# Engineering a minibinder against a heparinase II/III-like protein

The target was a heparinase II/III-like C-terminal domain-containing protein from Caulobacteraceae.

Target sequence: MAIRFHLAPNVRATIARDQRSVLIQGPTTPAWWLRNDAAEVAIEHSVHYEDGLPRQTSQVVLRARAPAGAGARIRWKLAQVPPQA

Starting binder: SRRPIEIEMDLLVRPVPAKLPGASHPERAVEISLKGRLRLPDGSERVRSKTVVVPHAEARRLAFEVFRAFSAQFLSEEAKPVLENAAPEYRLSN

Predicted complex (target, then binder):
Amino acid sequence: MAIRFHLAPNVRATIARDQRSVLIQGPTTPAWWLRNDAAEVAIEHSVHYEDGLPRQTSQVVLRARAPAGAGARIRWKLAQVPPQA
Amino acid sequence: SRRPIEIEMDLLVRPVPAKLPGASHPERAVEISLKGRLRLPDGSERVRSKTVVVPHAEARRLAFEVFRAFSAQFLSEEAKPVLENAAPEYRLSN
């Protein structure tokens, strides 16, 4: 099982050093942390259509590991990064 | 004072035997369980949960639709600048 977070154009996703948390930064504030308990976290290619034209973008993919036919669970949290004082 | 927004979700998908409407005996089904929490800028929270049991043959399509409908309550205006959508991909084994 996977959950795919399709990002808007000009949005950057960075996997943190813990190989789990993802920093999501757009052209406007605030940024977001995507924390999760997935077995695997990846940044993959995605496409956004604007006025019928494709634009390259990214997606964050959270994957659970389970044997075929077994259950799967994923928990995740998107939290705004507070602006720096 | 304004607090940072938090959107939290718990998605569980598991095979179950179930007696579905119109069935004379239990058949292969999938339980789709969702829990969500949104913390708003005023510090208040929105908490929702939903559980459905669907035929195994329809589980991929229905997990997608149920998740999208459920998550739309939480991925509103504040996440739009960075996140177009979130979608599950449930892999079925034969």

All structures and binding effects described here were model predictions, and experiments might show something different.

1. When Val13Ile/Asn85Tyr was applied, predicted binding strengthened, and the mutant became the current lead. Binder Tyr85 kept the backbone hydrogen bond and packing with target His6 and added a further hydrogen bond to it. Ile13 touched target Met1 and paired with target Ala72 just as valine had, while binder Tyr90 left Met1. The added bond was a plausible source of the gain, but neither edit was tested alone.

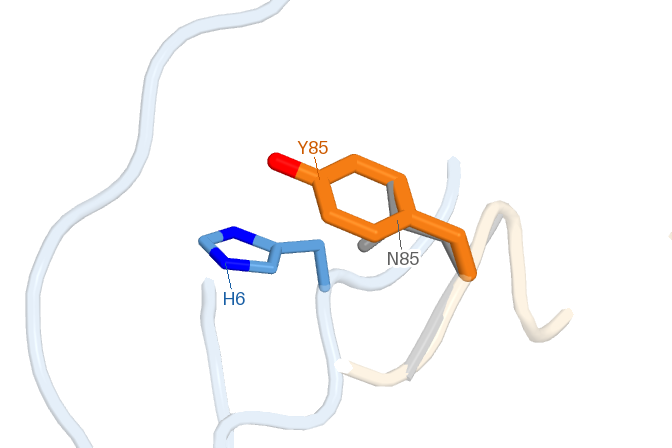
Asn85Tyr beside target His6, with the old side chain gray, the new one orange and the target blue. Throughout, dashed lines are the polar contacts of just the one model drawn; the text goes by what most predictions agree on, which may be fewer bonds.

2. With Leu11Asp/Glu84Gln present, the binder's modelled hold loosened, and the edits were discarded. Leu11 had rested against target Met1 and Ile3; aspartate lost Met1, although it hydrogen-bonded to target Trp76. Gln84 reproduced the glutamate's contacts, so the likelier cost was placing a charge among nonpolar side chains.

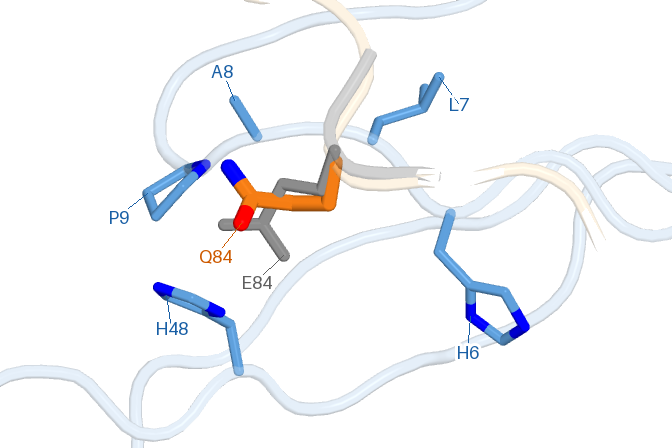
Glu84Gln with target His6, Ala8 and His48.

3. Given Glu8Gly/Ile13Arg, the binder was predicted to bind worse than the current lead. Glycine gave up the packing against target Lys77 and may have made the strand too flexible. Arg13 retained the contacts with target Met1 and Ala72, but binder Ile5 lost a hydrogen bond to target Gln80.

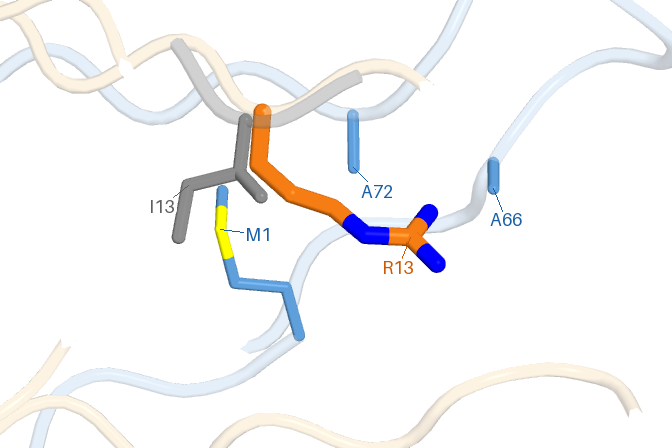
Ile13Arg among target Met1, Ala66 and Ala72.

4. Where Glu6Gln/Glu89Leu was made, computed affinity slipped, and the current lead stood. Gln6 gained a hydrogen bond and packing with target Lys77. Leu89 kept its backbone bond to target Ala2, but lost the packing there and the salt bridge to target Arg4. Losing that charge pair may have outweighed the gains.

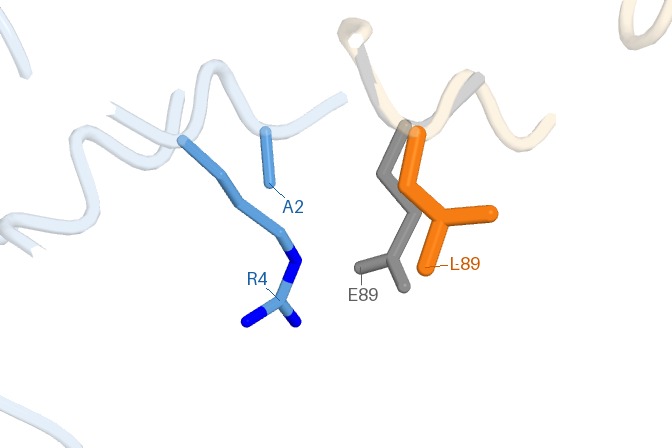
Glu89Leu beside target Ala2 and Arg4.

5. The Ile5Val/Glu89Leu mutant bound worse in the prediction and was set aside. Valine preserved the isoleucine's contacts with target Trp32 and Gln80, whereas Leu89 again removed the salt bridge to target Arg4. The repeated result pointed toward a role for binder Glu89, without isolating it.

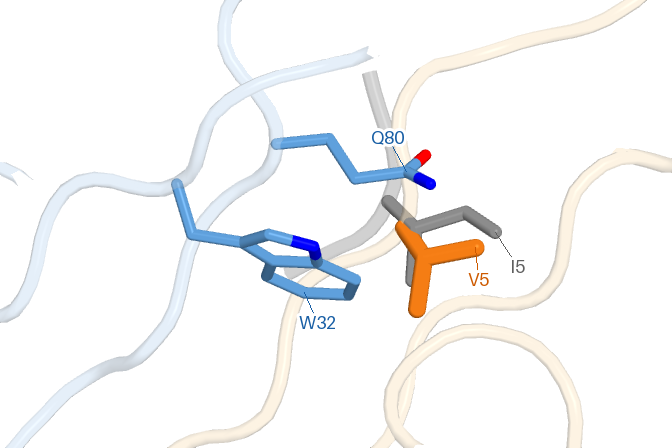
Ile5Val with target Trp32 and Gln80.

6. When Leu11Phe/Ala87Pro was applied, predicted binding weakened. Phe11 touched target Met1 but no longer Ile3. Proline, which has no amide hydrogen to donate, lost the backbone bond to target Arg4. Nearby, binder Tyr85 lost its backbone bond to target His6 and binder Ala86 left target Phe5, suggesting that this stretch of strand pairing had been disturbed.

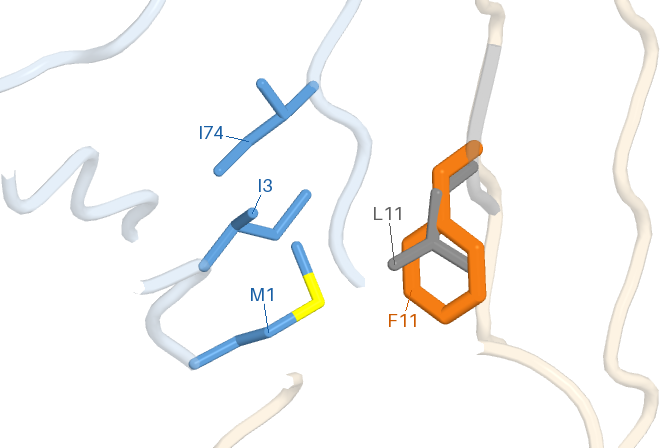
Leu11Phe among target Met1, Ile3 and Ile74.

7. With Ile7Leu/Glu8Pro in place, the binder's computed hold loosened. Leu7 kept the backbone bond to target Leu78 but lost isoleucine's contact with target Trp76. Pro8 still lay against target Lys77, though proline generally suits strands poorly. Either edit could have been responsible, and a new salt bridge from binder Glu6 to target Lys77 did not compensate.

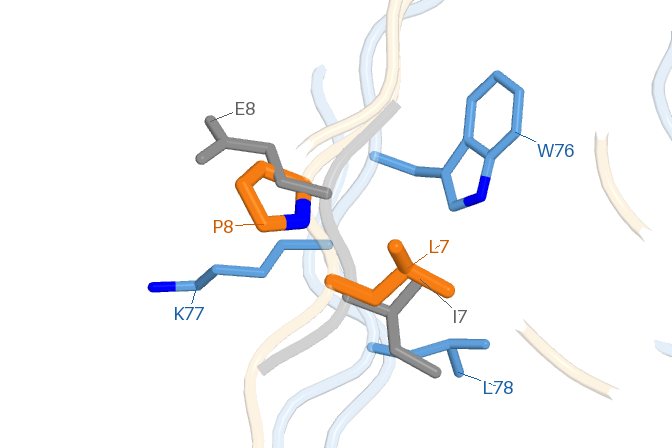
Ile7Leu/Glu8Pro along target Trp76, Lys77 and Leu78.

8. Given Ile13Leu/Ala86Arg/Ala87Ile, the binder was expected to bind worse, so the current lead remained. Leu13 made the same contacts as isoleucine. Arg86 touched target His6 in place of Phe5, and Ile87 lost the backbone bond to target Arg4. Binder Phe67 and Leu83 also parted from target Ile3 and Phe5, respectively, as though the larger residues had shifted the fit.

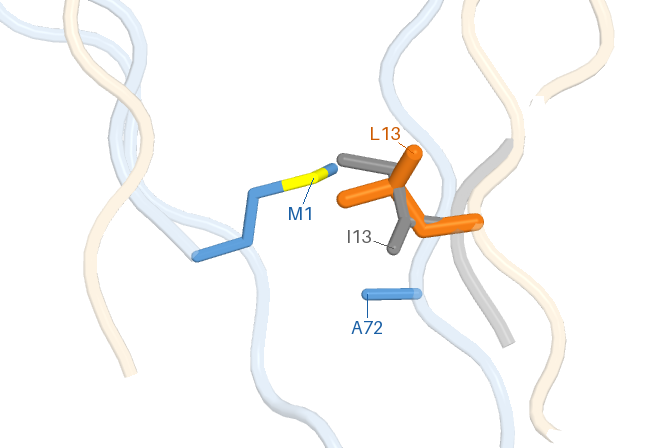
Ile13Leu beside target Met1 and Ala72.

9. Where Ser71Leu/Ala72Glu/Pro88Val was made, predicted affinity climbed, and this mutant became the current lead. Binder Ser71 had made no lasting contact, but leucine reached from the helix to target Trp76. Val88 settled against target Met1, whereas proline had only grazed target Ala2 and Ile3. Binder Glu72 stayed clear of the target. Added hydrophobic packing and valine's preference for strands probably helped, though their shares could not be separated.

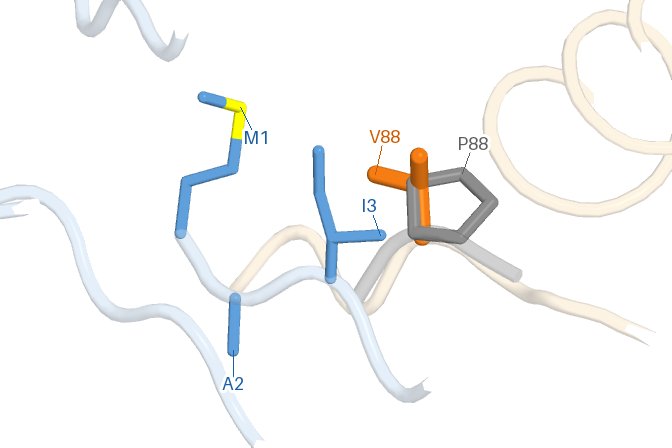
Pro88Val with target Met1, Ala2 and Ile3.

10. The Val82Leu/Ala87Gln mutant was predicted to bind far worse than the current lead. Val82 had nestled among target Val11, Ile24 and Trp32 while bonding to the backbone of target Ala8; leucine kept only Trp32. Gln87 paired with target His6 instead of Arg4, and binder Leu71 lost target Trp76. The strand appeared to have slid out of register, perhaps because leucine did not fit the valine's pocket.

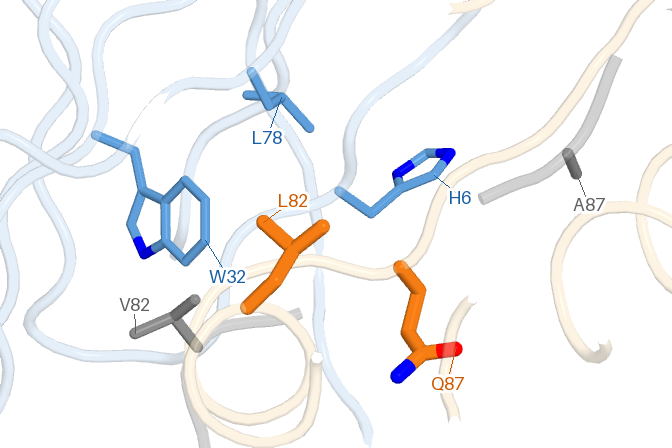
Val82Leu/Ala87Gln near target His6, Trp32 and Leu78, with the old binder superimposed on the new pose.

11. When Arg2Gly/Tyr85Ser was applied, modelled binding weakened, and neither edit was kept. Binder Arg2 had only brushed target Gln80, so glycine removed little direct contact. Ser85 retained the backbone bond to target His6 but lost the packing against it, and binder Glu84 drew away from target Leu7 and Ala8. This was consistent with a useful role for the aromatic ring.

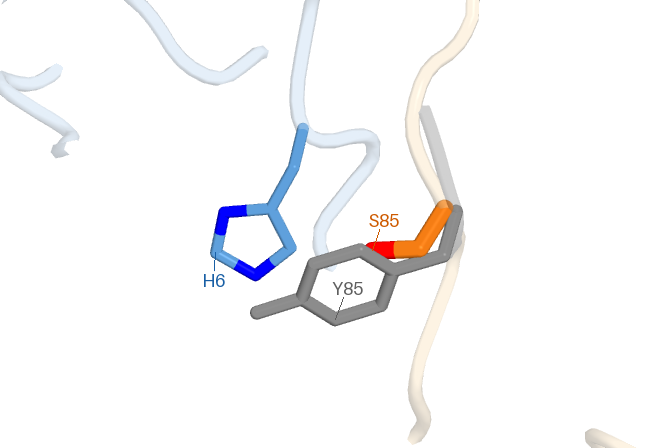
Tyr85Ser beside target His6.

12. With Leu11Ala/Tyr85Pro/Glu89Asp present, the predicted hold loosened sharply. Ala11 kept its backbone bond to target Ile74 but no longer reached target Met1 or Ile3. Pro85 and Asp89 lost all stable contact, including the backbone bonds to target His6 and Ala2 and the salt bridge to target Arg4. Simultaneous damage to both binding strands probably explained the size of the fall.

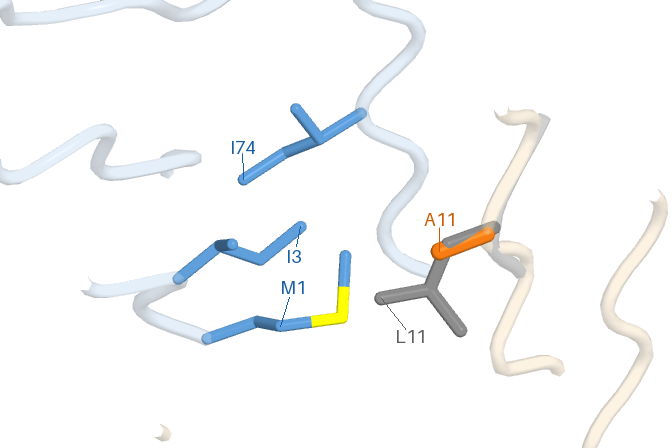
Leu11Ala among target Met1, Ile3 and Ile74.

13. Given Met9Ala/Gln73Glu/Glu84Gly, the binder was computed to bind worse. Ala9 still touched target Trp76, with a smaller side chain, and binder position 73 remained outside the interface. Gly84 lost the packing with target Leu7 and Ala8 and the hydrogen bond to target His48. Thinner cover for the tryptophan or glycine's flexibility could have mattered as much as those lost contacts.

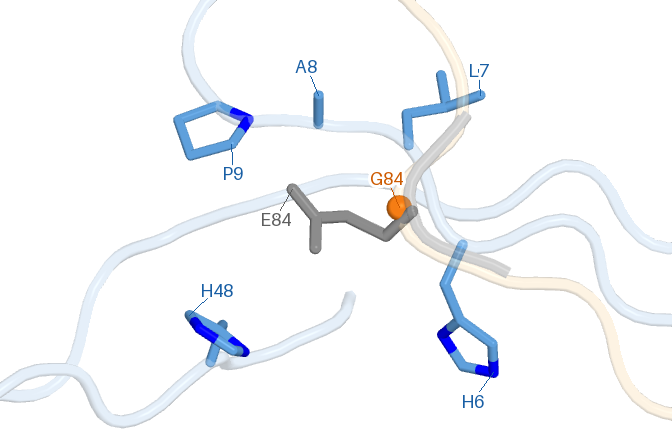
Glu84Gly with target His6, Leu7, Ala8 and His48.

14. Where Pro26Arg/Glu84Ala/Ala87Leu was made, predicted affinity was roughly preserved, and the current lead was retained. Ala84 shed the same contacts as glycine had, while Arg26 did not engage the target. Leu87 kept the backbone bond to target Arg4 and added packing against target Arg4 and His6. Either the Glu84 side chain was dispensable or the leucine made up for its loss.

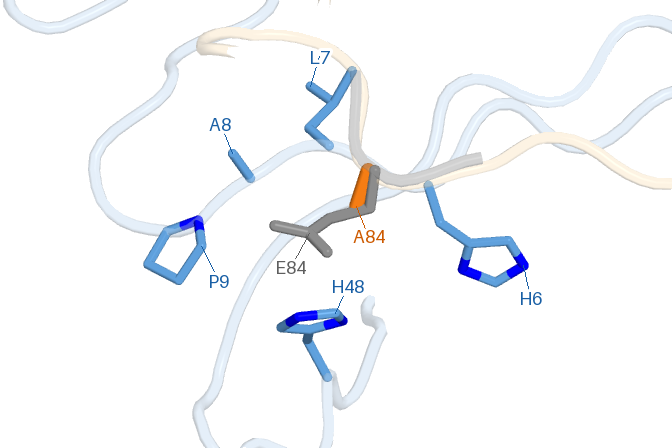
Glu84Ala with target His6, Leu7, Ala8 and His48.

15. The Arg3Asn/Met9Ala/Leu71Pro mutant bound far worse in the model. Asn3 gave up only a glancing contact with target Gln80. Ala9 still met target Trp76, but Pro71 lost the leucine's contact with that ring. Proline may also have distorted the binder's helix, compounding the removal of large nonpolar side chains around the tryptophan.

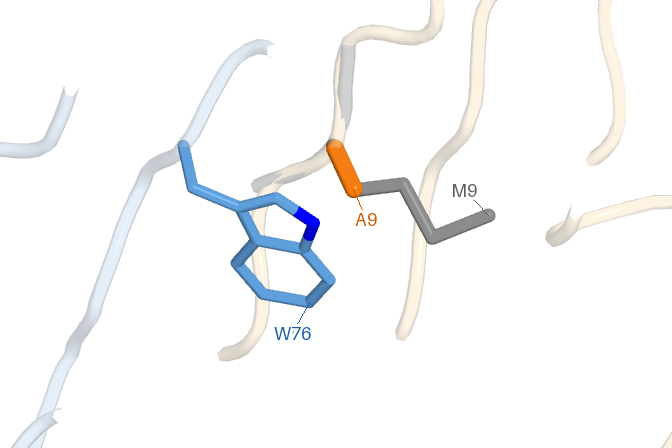
Met9Ala beside target Trp76.

16. When Leu11Met/Leu12Met was applied, predicted binding persisted about unchanged, and the edits were not adopted. Binder Met11 kept target Met1 and Ile74 but lost target Ile3, which binder Val88 now touched. Met12 lay against target Arg73 as leucine had. Both positions seemed to tolerate a nonpolar replacement of similar size.

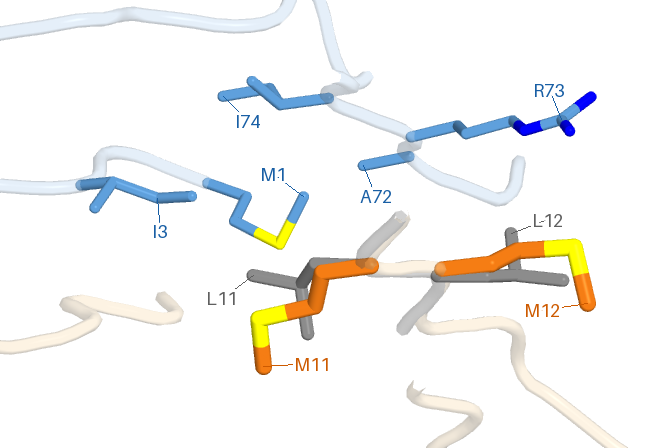
Leu11Met/Leu12Met with target Met1, Ile3, Arg73 and Ile74.

17. With Ile7Lys/Leu83Ile/Val88Tyr in place, the computed hold loosened greatly. Lys7 kept its backbone bond to target Leu78 but lost the packing against target Trp76. Ile83 retained target Phe5 and gained target Leu78, and Tyr88 still touched target Met1. A charge replacing the tryptophan's hydrophobic partner was a likely cause, although the contacts alone did not explain so large a drop.

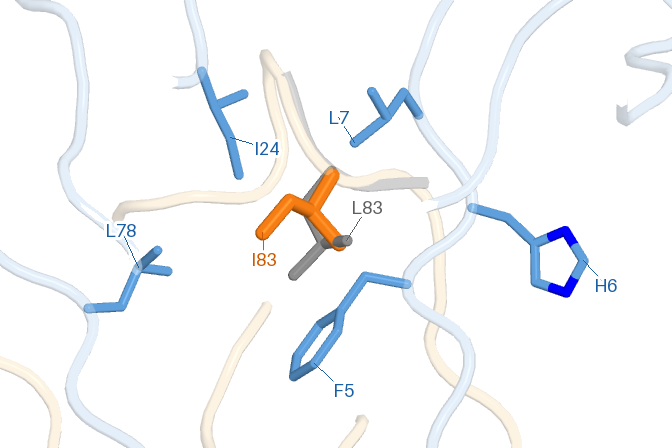
Leu83Ile among target Phe5, Ile24 and Leu78.

18. Given Ile5Met/Leu11Phe/Leu12Ala, the binder was predicted to bind about as well as the current lead, which it did not replace. Met5 preserved the contacts with target Trp32 and Gln80, and Ala12 still touched target Arg73. Phe11 lost target Ile3, but binder Val88 picked it up. Phenylalanine's acceptance here suggested that proline had been the greater problem in Leu11Phe/Ala87Pro, though the backgrounds differed.

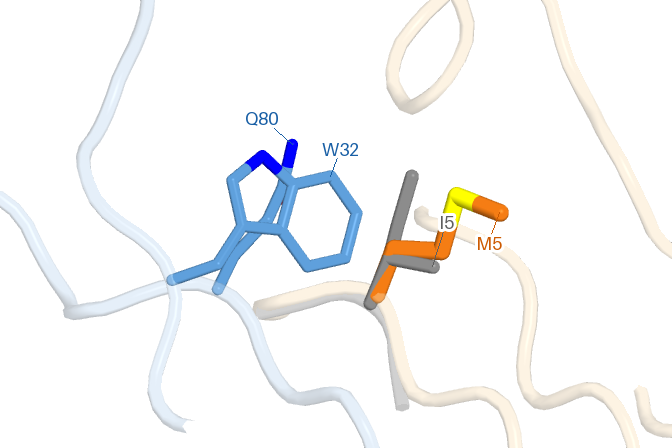
Ile5Met with target Trp32 and Gln80.

The best design overall was mutant 9, carrying Val13Ile/Ser71Leu/Ala72Glu/Asn85Tyr/Pro88Val. It was predicted to bind better than the starting binder, and its interface was modelled with confidence.

Final binder: SRRPIEIEMDLLIRPVPAKLPGASHPERAVEISLKGRLRLPDGSERVRSKTVVVPHAEARRLAFEVFRAFLEQFLSEEAKPVLEYAAVEYRLSN

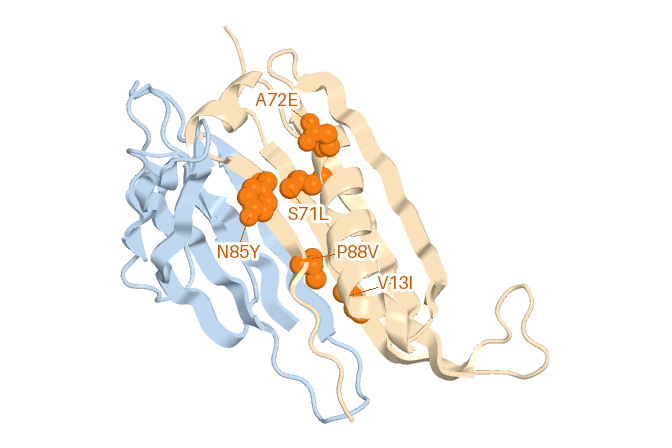
The final complex, with the target pale blue, the binder pale orange and side chains that differ from the start as orange spheres.

The predictions favored a binder that paired its backbone with two target segments. Binder positions 5, 7, 9, 11 and 13 ran along target Gln80 to Ala72, while positions 82, 84, 85, 87 and 89 ran along target Ala8 to Ala2.

On that framework, they favored nonpolar side chains: binder Ile7, Met9 and Leu71 around target Trp76, a compact Val82 among target Val11, Ile24 and Trp32, and Leu11, Ile13 and Val88 around target Met1. Binder Tyr85 against target His6 and binder Glu89 opposite target Arg4 also appeared useful. Methionine or phenylalanine was tolerated at binder position 11, and positions 5, 12, 84 and 87 accepted some substitutions.

The predictions disfavored mutants with proline or glycine in the pairing strands, proline at helix position 71, charge at 7 or 11, small residues at 9, 11 or 85, leucine at 82, or no salt bridge from 89. Because every mutant combined edits, each of these preferences remained an inference.